Nanobody changes at the surface of a plasmid stabilization protein

A tryptophan on a beta strand, with leucines and isoleucines for company and charged residues farther out, marks the site examined here. The target was a plasmid stabilization protein from the Nitrospinae/Tectomicrobia group, and the binder was a 126-residue nanobody. All structures and binding effects below were computed, and however plausible they look, none was measured.

Target sequence: MIPVIFHQDAEAELKEAIAYYERQRAGLGISFQTEVEEAVQLIQQNPRRFPRHHEFGLRGYQTKRFPYTIFYLELDEAAWIVAVAHQRRRPGYWAHRISM

Starting nanobody: QVQLVESGGGLVQAGGSLRLSCAASGNISSLYAMGWYRQTPGSQRELVATIYMHTSPKAGNTNYVDSVKGRFTISGDNAKNTVYLQMSSLKPEDTAVYYCNLRNYNPRTEKRDSYWGQGTQVTVSS

Predicted complex (target, then binder):
Amino acid sequence: MIPVIFHQDAEAELKEAIAYYERQRAGLGISFQTEVEEAVQLIQQNPRRFPRHHEFGLRGYQTKRFPYTIFYLELDEAAWIVAVAHQRRRPGYWAHRISM
Amino acid sequence: QVQLVESGGGLVQAGGSLRLSCAASGNISSLYAMGWYRQTPGSQRELVATIYMHTSPKAGNTNYVDSVKGRFTISGDNAKNTVYLQMSSLKPEDTAVYYCNLRNYNPRTEKRDSYWGQGTQVTVSS
């Protein structure tokens, strides 16, 4: 399995979402974290598993139980997690994280 | 169109310390790695350490060659687009020219670009 590397803002988004859901109901944050961890494992096994978003070239996984998309790309034989994006956020708000 | 400016090399006695710095300028936001390589005359350039800039420091964002683990530390200052190599417990075999490297990735074209500094000499006397 390839390593996974979080952009620092993506990690902050993940932690914030976990904390938010745990405040809503005990164990809900753990459920969100578990779904993200399972998605990351699938990405590590096959980085091309999920479809590309053609505008930015990133791939996305939509969580099943939560309104989040995990945006990622493969870089240097690693999975680069660019955003853990709530679907109500402006599309592409994270684009500066991948601009040169 | 990335420029790399290295500093911090020099002469040091075995057991001593040096800190290398490399400041990058140009279009270097985000997704790619910076690092240090070293080379002695007659040898291939060897990876020393890399760091993925703008990433969490916890997991998988740094890599070291085995010979420097526990002695060298790579770190980044994202605001300055600068990478550092703190070298401690230096040995004569660490003597080399140290080169800064930056590798970009363009997600639209999938092109990878690599940029190198001019190199800085590190000499460790016994």

Residues are numbered sequentially along each chain, without an antibody numbering scheme. In the starting model, the nanobody's CDR1 lay against target Trp80, Arg97 and Ile98. CDR2 also met Trp80 and ran alongside the target's N-terminal segment from Ile5 to Glu11. CDR3 covered target Leu73, Leu75, Ile98 and Met100 and formed salt bridges with Arg52 and Asp76. Each step altered the baseline, meaning the best design up to that point, and was compared with it.

Step 1. The Asn27Ser change spared predicted affinity for the target. This CDR1 position only grazed target Met100, whether it held asparagine or serine, so shortening the polar side chain probably gave up little. Nanobody Pro107 picked up a contact with target Leu73, without evident benefit, and the starting design remained the baseline.

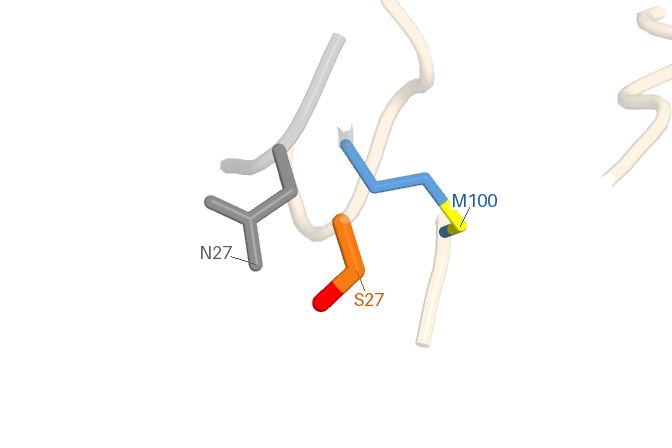
Asn27Ser beside target Met100, with the old side chain gray, the new one orange and target residues blue, as in all the close-ups. Here and below, any dashes link polar atoms that lie close in one sampled model; only those that persist from model to model count as bonds in the text.

Step 2. Here Leu31Asp was examined, and predicted binding was diminished by it. The CDR1 leucine had rested against target Trp80 and Ile98, whereas the aspartate variant could not be placed on the target with confidence. A carboxylate is costly to strip of water, and these nonpolar neighbors would have offered nothing in return, although that is an inference from the old contacts alone. The leucine stayed.

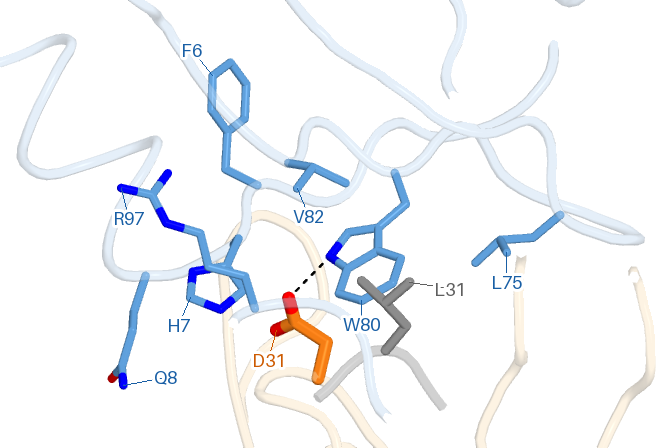
Leu31Asp, with target residues including Leu75, Trp80, Val82 and Arg97.

Step 3. Modelled engagement of the target by the Ser29Phe variant persisted essentially unchanged. The CDR1 serine had just brushed target Ser99 and Met100, and the phenyl ring settled against both. Elsewhere, nanobody Ser56 lost its backbone hydrogen bond to target Phe6, and nanobody Arg112 its salt bridge to target Asp76. Those losses may have cancelled the extra packing. The change was not kept.

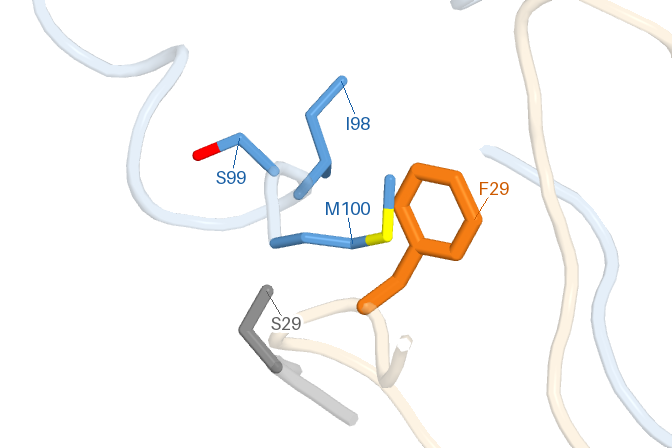
Ser29Phe near target Ile98, Ser99 and Met100, with the old binder laid onto the new pose.

Step 4. The Ile28Leu change left predicted affinity about where it was. The isoleucine's faint contact with target Met100 disappeared, and neighboring CDR1 contacts were reshuffled. Nanobody Ser30 traded packing against target Arg97 for hydrogen bonds to the Ile98 backbone, while nanobody Tyr32 met target Trp80 as Leu31 and Tyr52 let go of it. With no net gain, the baseline stood.

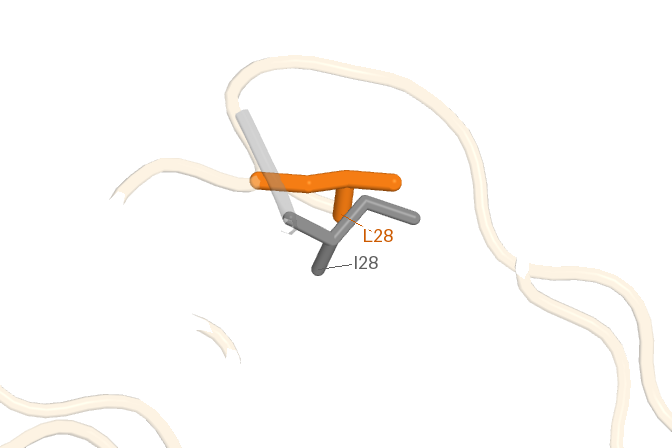
Ile28Leu, with the old binder laid onto the new pose and no target residue near enough to draw.

Step 5. Leu31Glu came next, and computed binding was weakened by it. As with aspartate, no reliable pose emerged to replace the one in which leucine lay on target Trp80 and Ile98. An extra methylene did not rescue the acid, which suggested that the trouble was charge beside a nonpolar patch more than reach. The change was discarded.

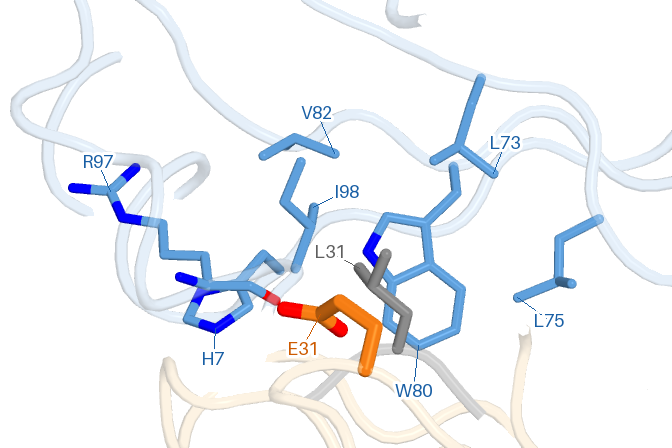
Leu31Glu near target Leu73, Leu75, Trp80 and Ile98, with the variant laid onto the earlier design's pose.

Step 6. For the Leu31Ile + Arg112Gln variant, predicted engagement intensified greatly. The pose shifted, and Ile31 made no persistent contact where leucine had met target Trp80 and Ile98. In CDR3, the arginine's salt bridge to target Asp76 gave way to a glutamine that lay against Leu75 and hydrogen-bonded to both the side chain and backbone of Asp76. A neutral amide, able to donate and accept, suits such a loop.

In the new pose, nanobody Tyr32 reached target Trp80, nanobody Arg103 paired with target Glu77, and nanobody Tyr105 bonded to the backbone of target Phe56. Some CDR1 and CDR2 contacts were lost, including the backbone bond to target Phe6. Neither change could be credited alone, and both went into the new baseline.

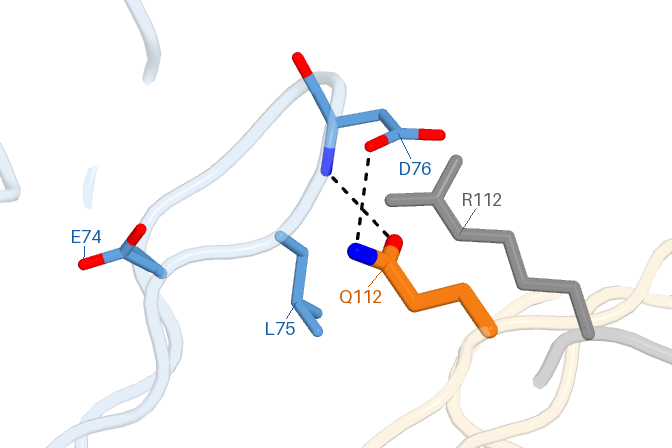
Arg112Gln beside target Glu74, Leu75 and Asp76.

Step 7. The Ser56Asn change boosted predicted affinity. The CDR2 serine had hydrogen-bonded to Glu11 on a target helix, and asparagine preserved that bond while also leaning on target Gln8. The longer side chain seemed to add surface contact without giving up a donor for the carboxylate. It was carried forward.

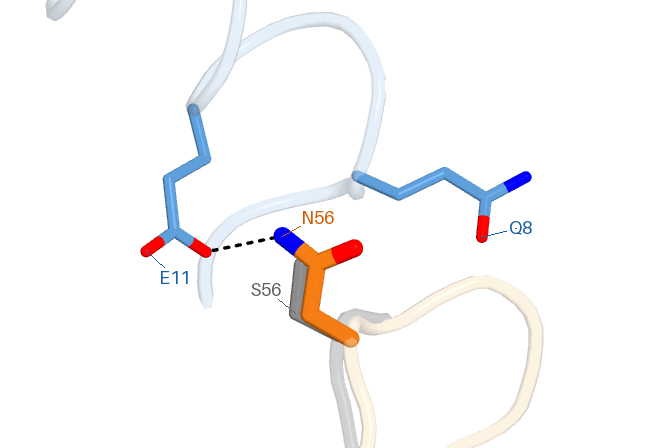
Ser56Asn beside target Gln8 and Glu11.

Step 8. Here Lys58Ser + Gln112Arg was examined, and modelled binding was sharply diminished. In CDR2, serine made no lasting contact where lysine had formed a salt bridge with target Glu11. The restored Arg112 still met target Leu75 and paired with Asp76, but lacked glutamine's bond to the backbone. Nanobody Arg103 also paired with Asp76, while the packing of nanobody Ser30 on target Ile98 and of Tyr32 on target Trp80 was lost. Either change could have been responsible, and neither was kept.

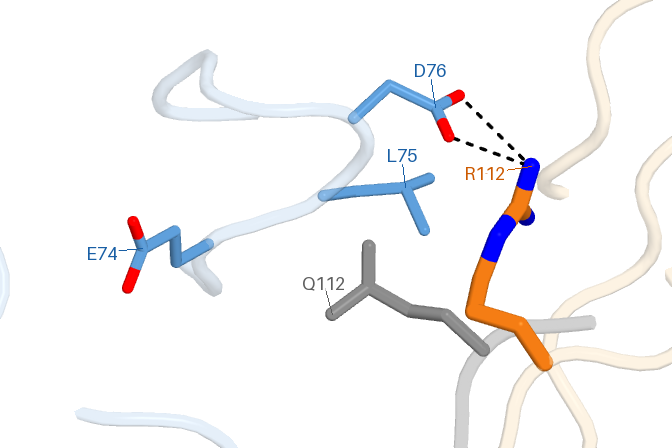
Gln112Arg beside target Glu74, Leu75 and Asp76.

Step 9. Predicted engagement by the Ser30Tyr variant waned steeply. In the baseline, this small CDR1 residue sat against target Trp80 and Ile98. Tyrosine met Ile98 and Ser99 instead, leaving the tryptophan. Farther away, nanobody Asn56 slid from target Gln8 toward Glu11, and nanobody Glu110 came off target Phe56. The ring was probably too bulky for the serine's niche, and serine was retained.

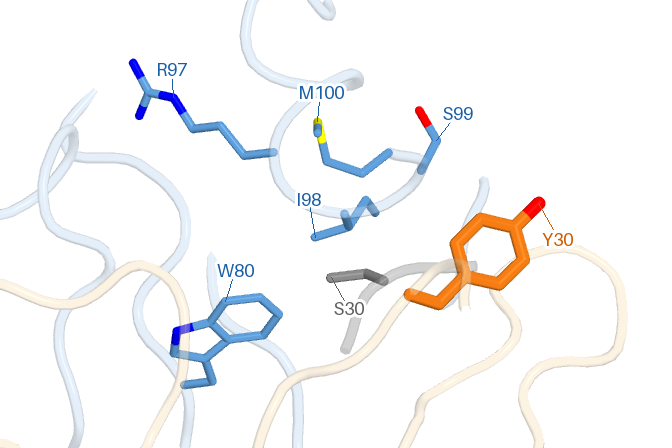
Ser30Tyr among target Trp80, Arg97, Ile98, Ser99 and Met100.

Step 10. The Tyr105His change compromised predicted affinity. This CDR3 tyrosine lay across target Leu73 and Leu75 and hydrogen-bonded to the backbone of target Phe56. Histidine still met the leucines but lost the bond, presumably for lack of reach. Nanobody Pro107 and Glu110 also lost contacts with the target's Phe56–Gly57 loop, as though the tyrosine had been holding CDR3 there. The baseline was unchanged.

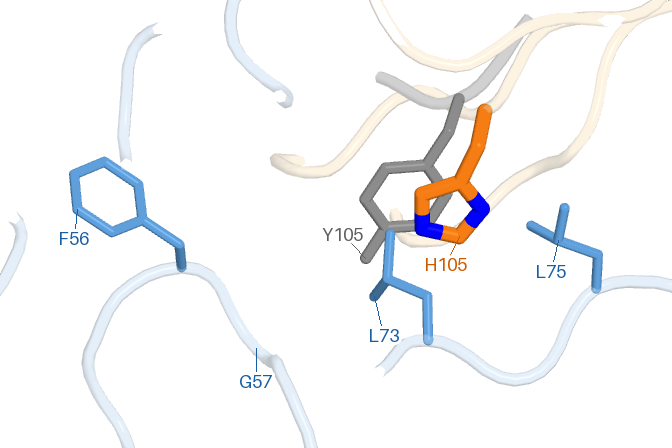
Tyr105His with target Phe56, Gly57, Leu73 and Leu75.

Step 11. With Tyr105Arg, computed binding fell a long way. Arginine reproduced both the bond to the backbone of target Phe56 and the contact with Leu73 and Leu75, so its own contacts did not explain the result. A flexible, charged chain may be a poor substitute for an aromatic ring over leucines. Packing was also lost between nanobody Ser30, His54 and Asn56 and target Ile98, His7 and Gln8, respectively. Tyrosine stayed.

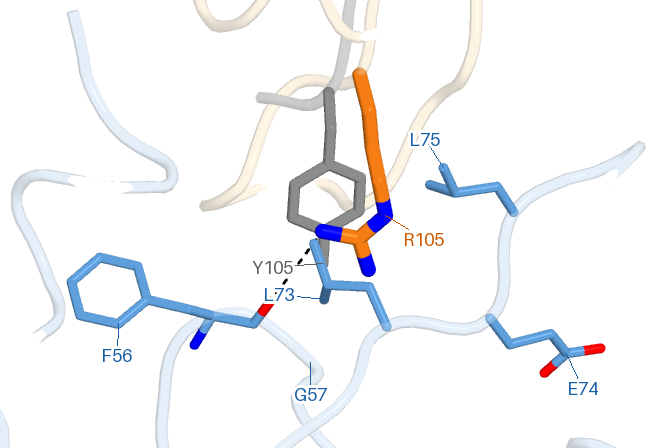
Tyr105Arg with target Phe56, Gly57, Leu73, Glu74 and Leu75.

Step 12. When Ile28Leu was tried on the current baseline, predicted engagement waned. As in step 4, the only direct loss was a glancing contact with target Met100, which hardly accounted for the decline. The beta-branched isoleucine may have helped shape CDR1 in this pose, and it was retained. A change that was neutral in one background had proved costly in another.

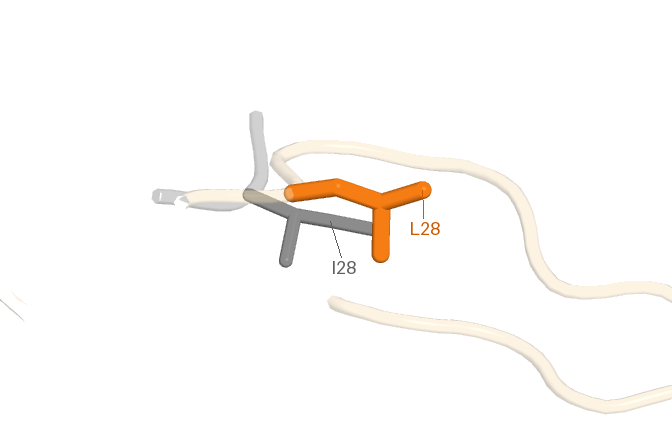
Ile28Leu, with no target residue close enough to be shown.

Step 13. The Tyr32Glu change severely compromised predicted affinity. The CDR1 tyrosine had lain against target Leu75 and Trp80, and the glutamate variant yielded no trustworthy pose. The likely liability was a negative charge facing that hydrophobic patch, with target Asp76 and Glu77 on the adjoining loop. The change was dropped.

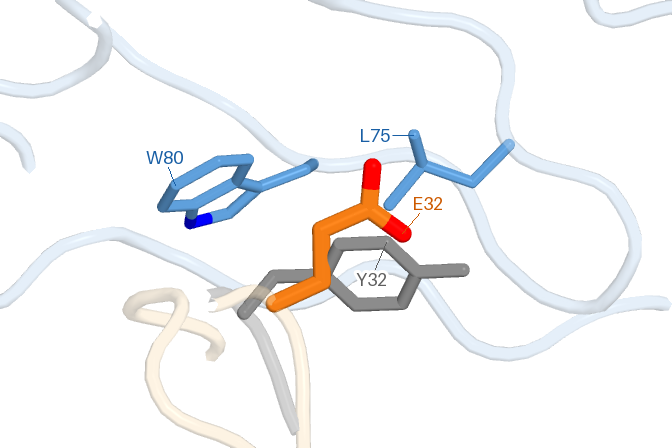
Gray and orange side chains of Tyr32Glu near target Leu75 and Trp80, with the variant laid onto the earlier design's pose.

Step 14. Here Gln112Trp was examined, and modelled binding was greatly diminished by it. The indole lay on target Leu73 and Leu75 and bonded to the Glu74 backbone, giving up glutamine's hydrogen bonds to Asp76. The pose shifted, bringing nanobody Ser30 and Ile31 to target His7 and taking nanobody Tyr32 off target Leu75 and Trp80. The larger ring apparently found its hydrophobic contacts at the expense of the overall fit, and glutamine remained.

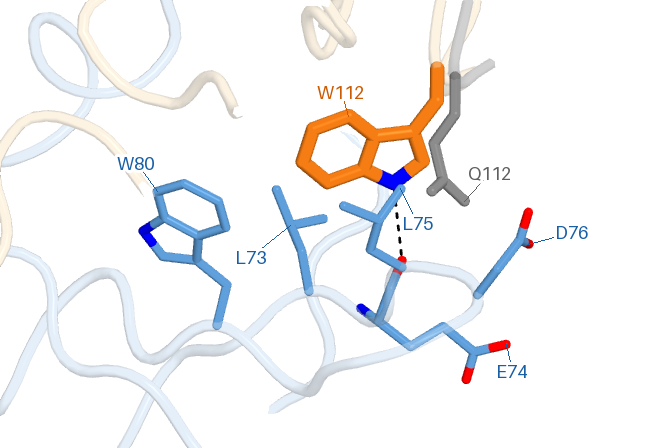
Gln112Trp with target Leu73, Glu74, Leu75, Asp76 and Trp80.

Step 15. Predicted engagement by the Lys58Asp variant declined. The salt bridge to target Glu11 vanished, and aspartate found no steady partner. Because no other contact changed, this was the cleanest evidence that a positive charge opposite Glu11 was useful, though repulsion between the acids may have added to the cost. Lysine was kept.

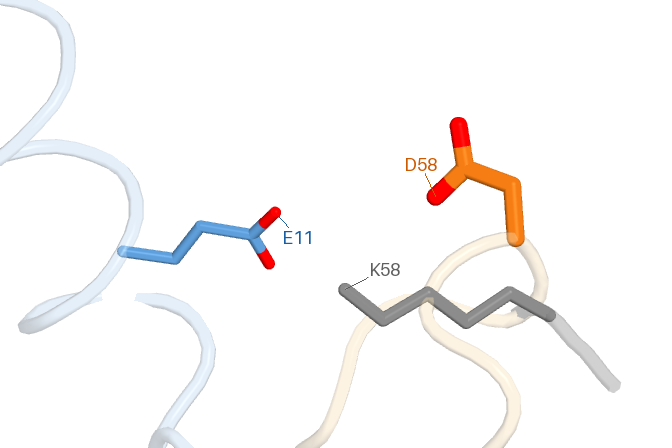
Lys58Asp opposite target Glu11.

Step 16. The Lys58Gly + Pro107Gly pair cut predicted affinity heavily. The bridge to target Glu11 was lost again. In CDR3, proline had nestled against target Phe56, Ile98 and Ser99, whereas glycine only skimmed Leu73. The pose moved, and nanobody Tyr32 left target Leu75 and Trp80. Glycine removes packing surface and loosens a loop, but the proline's share of the loss could not be separated from the lysine's. Neither change was adopted.

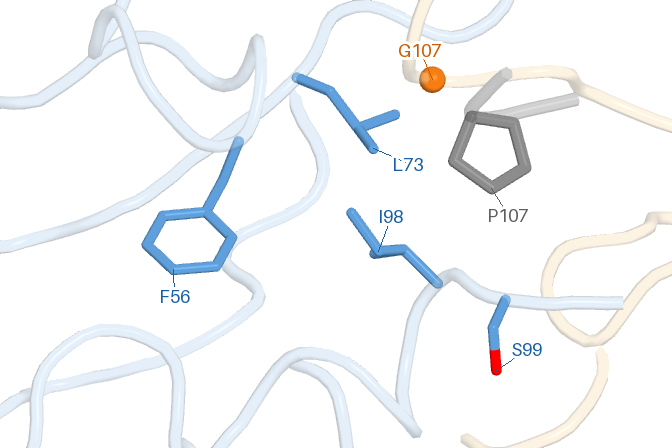
Pro107Gly with target Phe56, Leu73, Ile98 and Ser99.

Step 17. Here Tyr32Asn was examined, and predicted binding was strongly enhanced by it. Asparagine only brushed target Trp80, where tyrosine had rested on both Leu75 and Trp80. Around it, nanobody Ile31 gained contact with target Leu73, Ser29 reached target Ile98, and Ser30 moved from Ile98 to target Arg97. Nanobody Glu110 came off target Phe56, and Gln112 lost its bond to the side chain of target Asp76 while keeping the backbone one. A smaller, neutral residue may have let CDR1 settle more favorably. The ring was evidently dispensable, which pointed to charge as the problem with glutamate in step 13. This variant became the baseline.

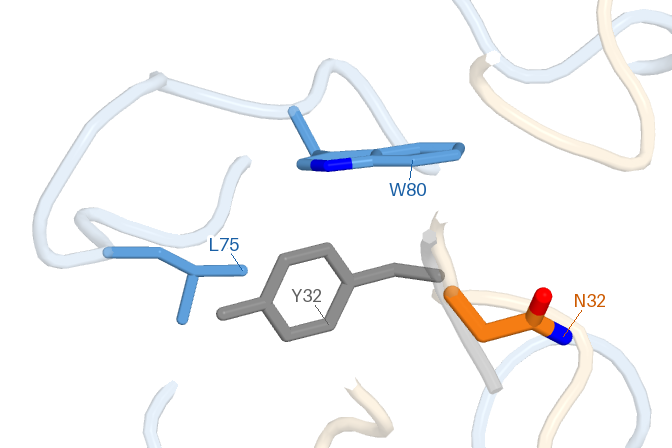
Tyr32Asn beside target Leu75 and Trp80.

The best design overall therefore carried Leu31Ile + Tyr32Asn + Ser56Asn + Arg112Gln. It was predicted to bind far better than the starting nanobody, and its interface was modelled with confidence.

Final nanobody: QVQLVESGGGLVQAGGSLRLSCAASGNISSINAMGWYRQTPGSQRELVATIYMHTNPKAGNTNYVDSVKGRFTISGDNAKNTVYLQMSSLKPEDTAVYYCNLRNYNPRTEKQDSYWGQGTQVTVSS

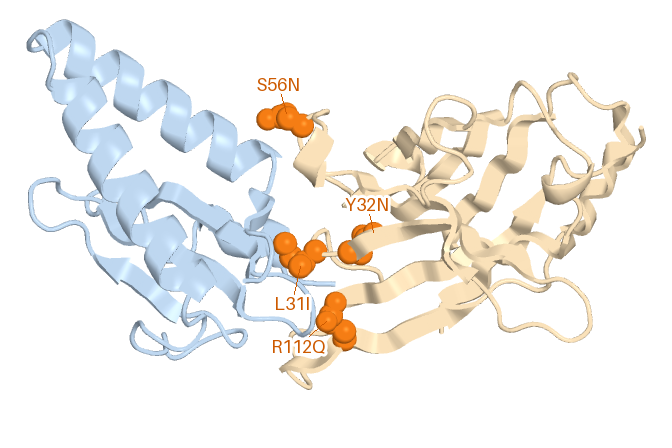
The whole final complex, with the target pale blue, the binder pale orange and side chains that differ from the start shown as orange spheres.

The predictions favored a binder that covered the target's hydrophobic patch of Leu73, Leu75, Trp80 and Ile98 with uncharged side chains. In the final model, nanobody Ile31, Tyr52, Thr55, Tyr105 and Pro107 shared that job, with Tyr105 best left an aromatic long enough to bond to the backbone of target Phe56. Beside the patch, small neutral residues were preferred, serine at binder position 30 and asparagine at 32.

Around the rim, the models favored matched polar partners. Target Glu11 took a donor at binder position 56 and a positive charge at 58, and the Asp76 loop was suited by glutamine at 112. Nanobody Arg103 and Glu110 paired with target Glu77 and Arg52, and nanobody His54 bonded to the backbone of target Gln8, although these positions were never varied. The predictions argued against acids at binder positions 31, 32 and 58, large rings at 30 and 112, histidine or arginine at 105, and leucine at 28 in the improved background.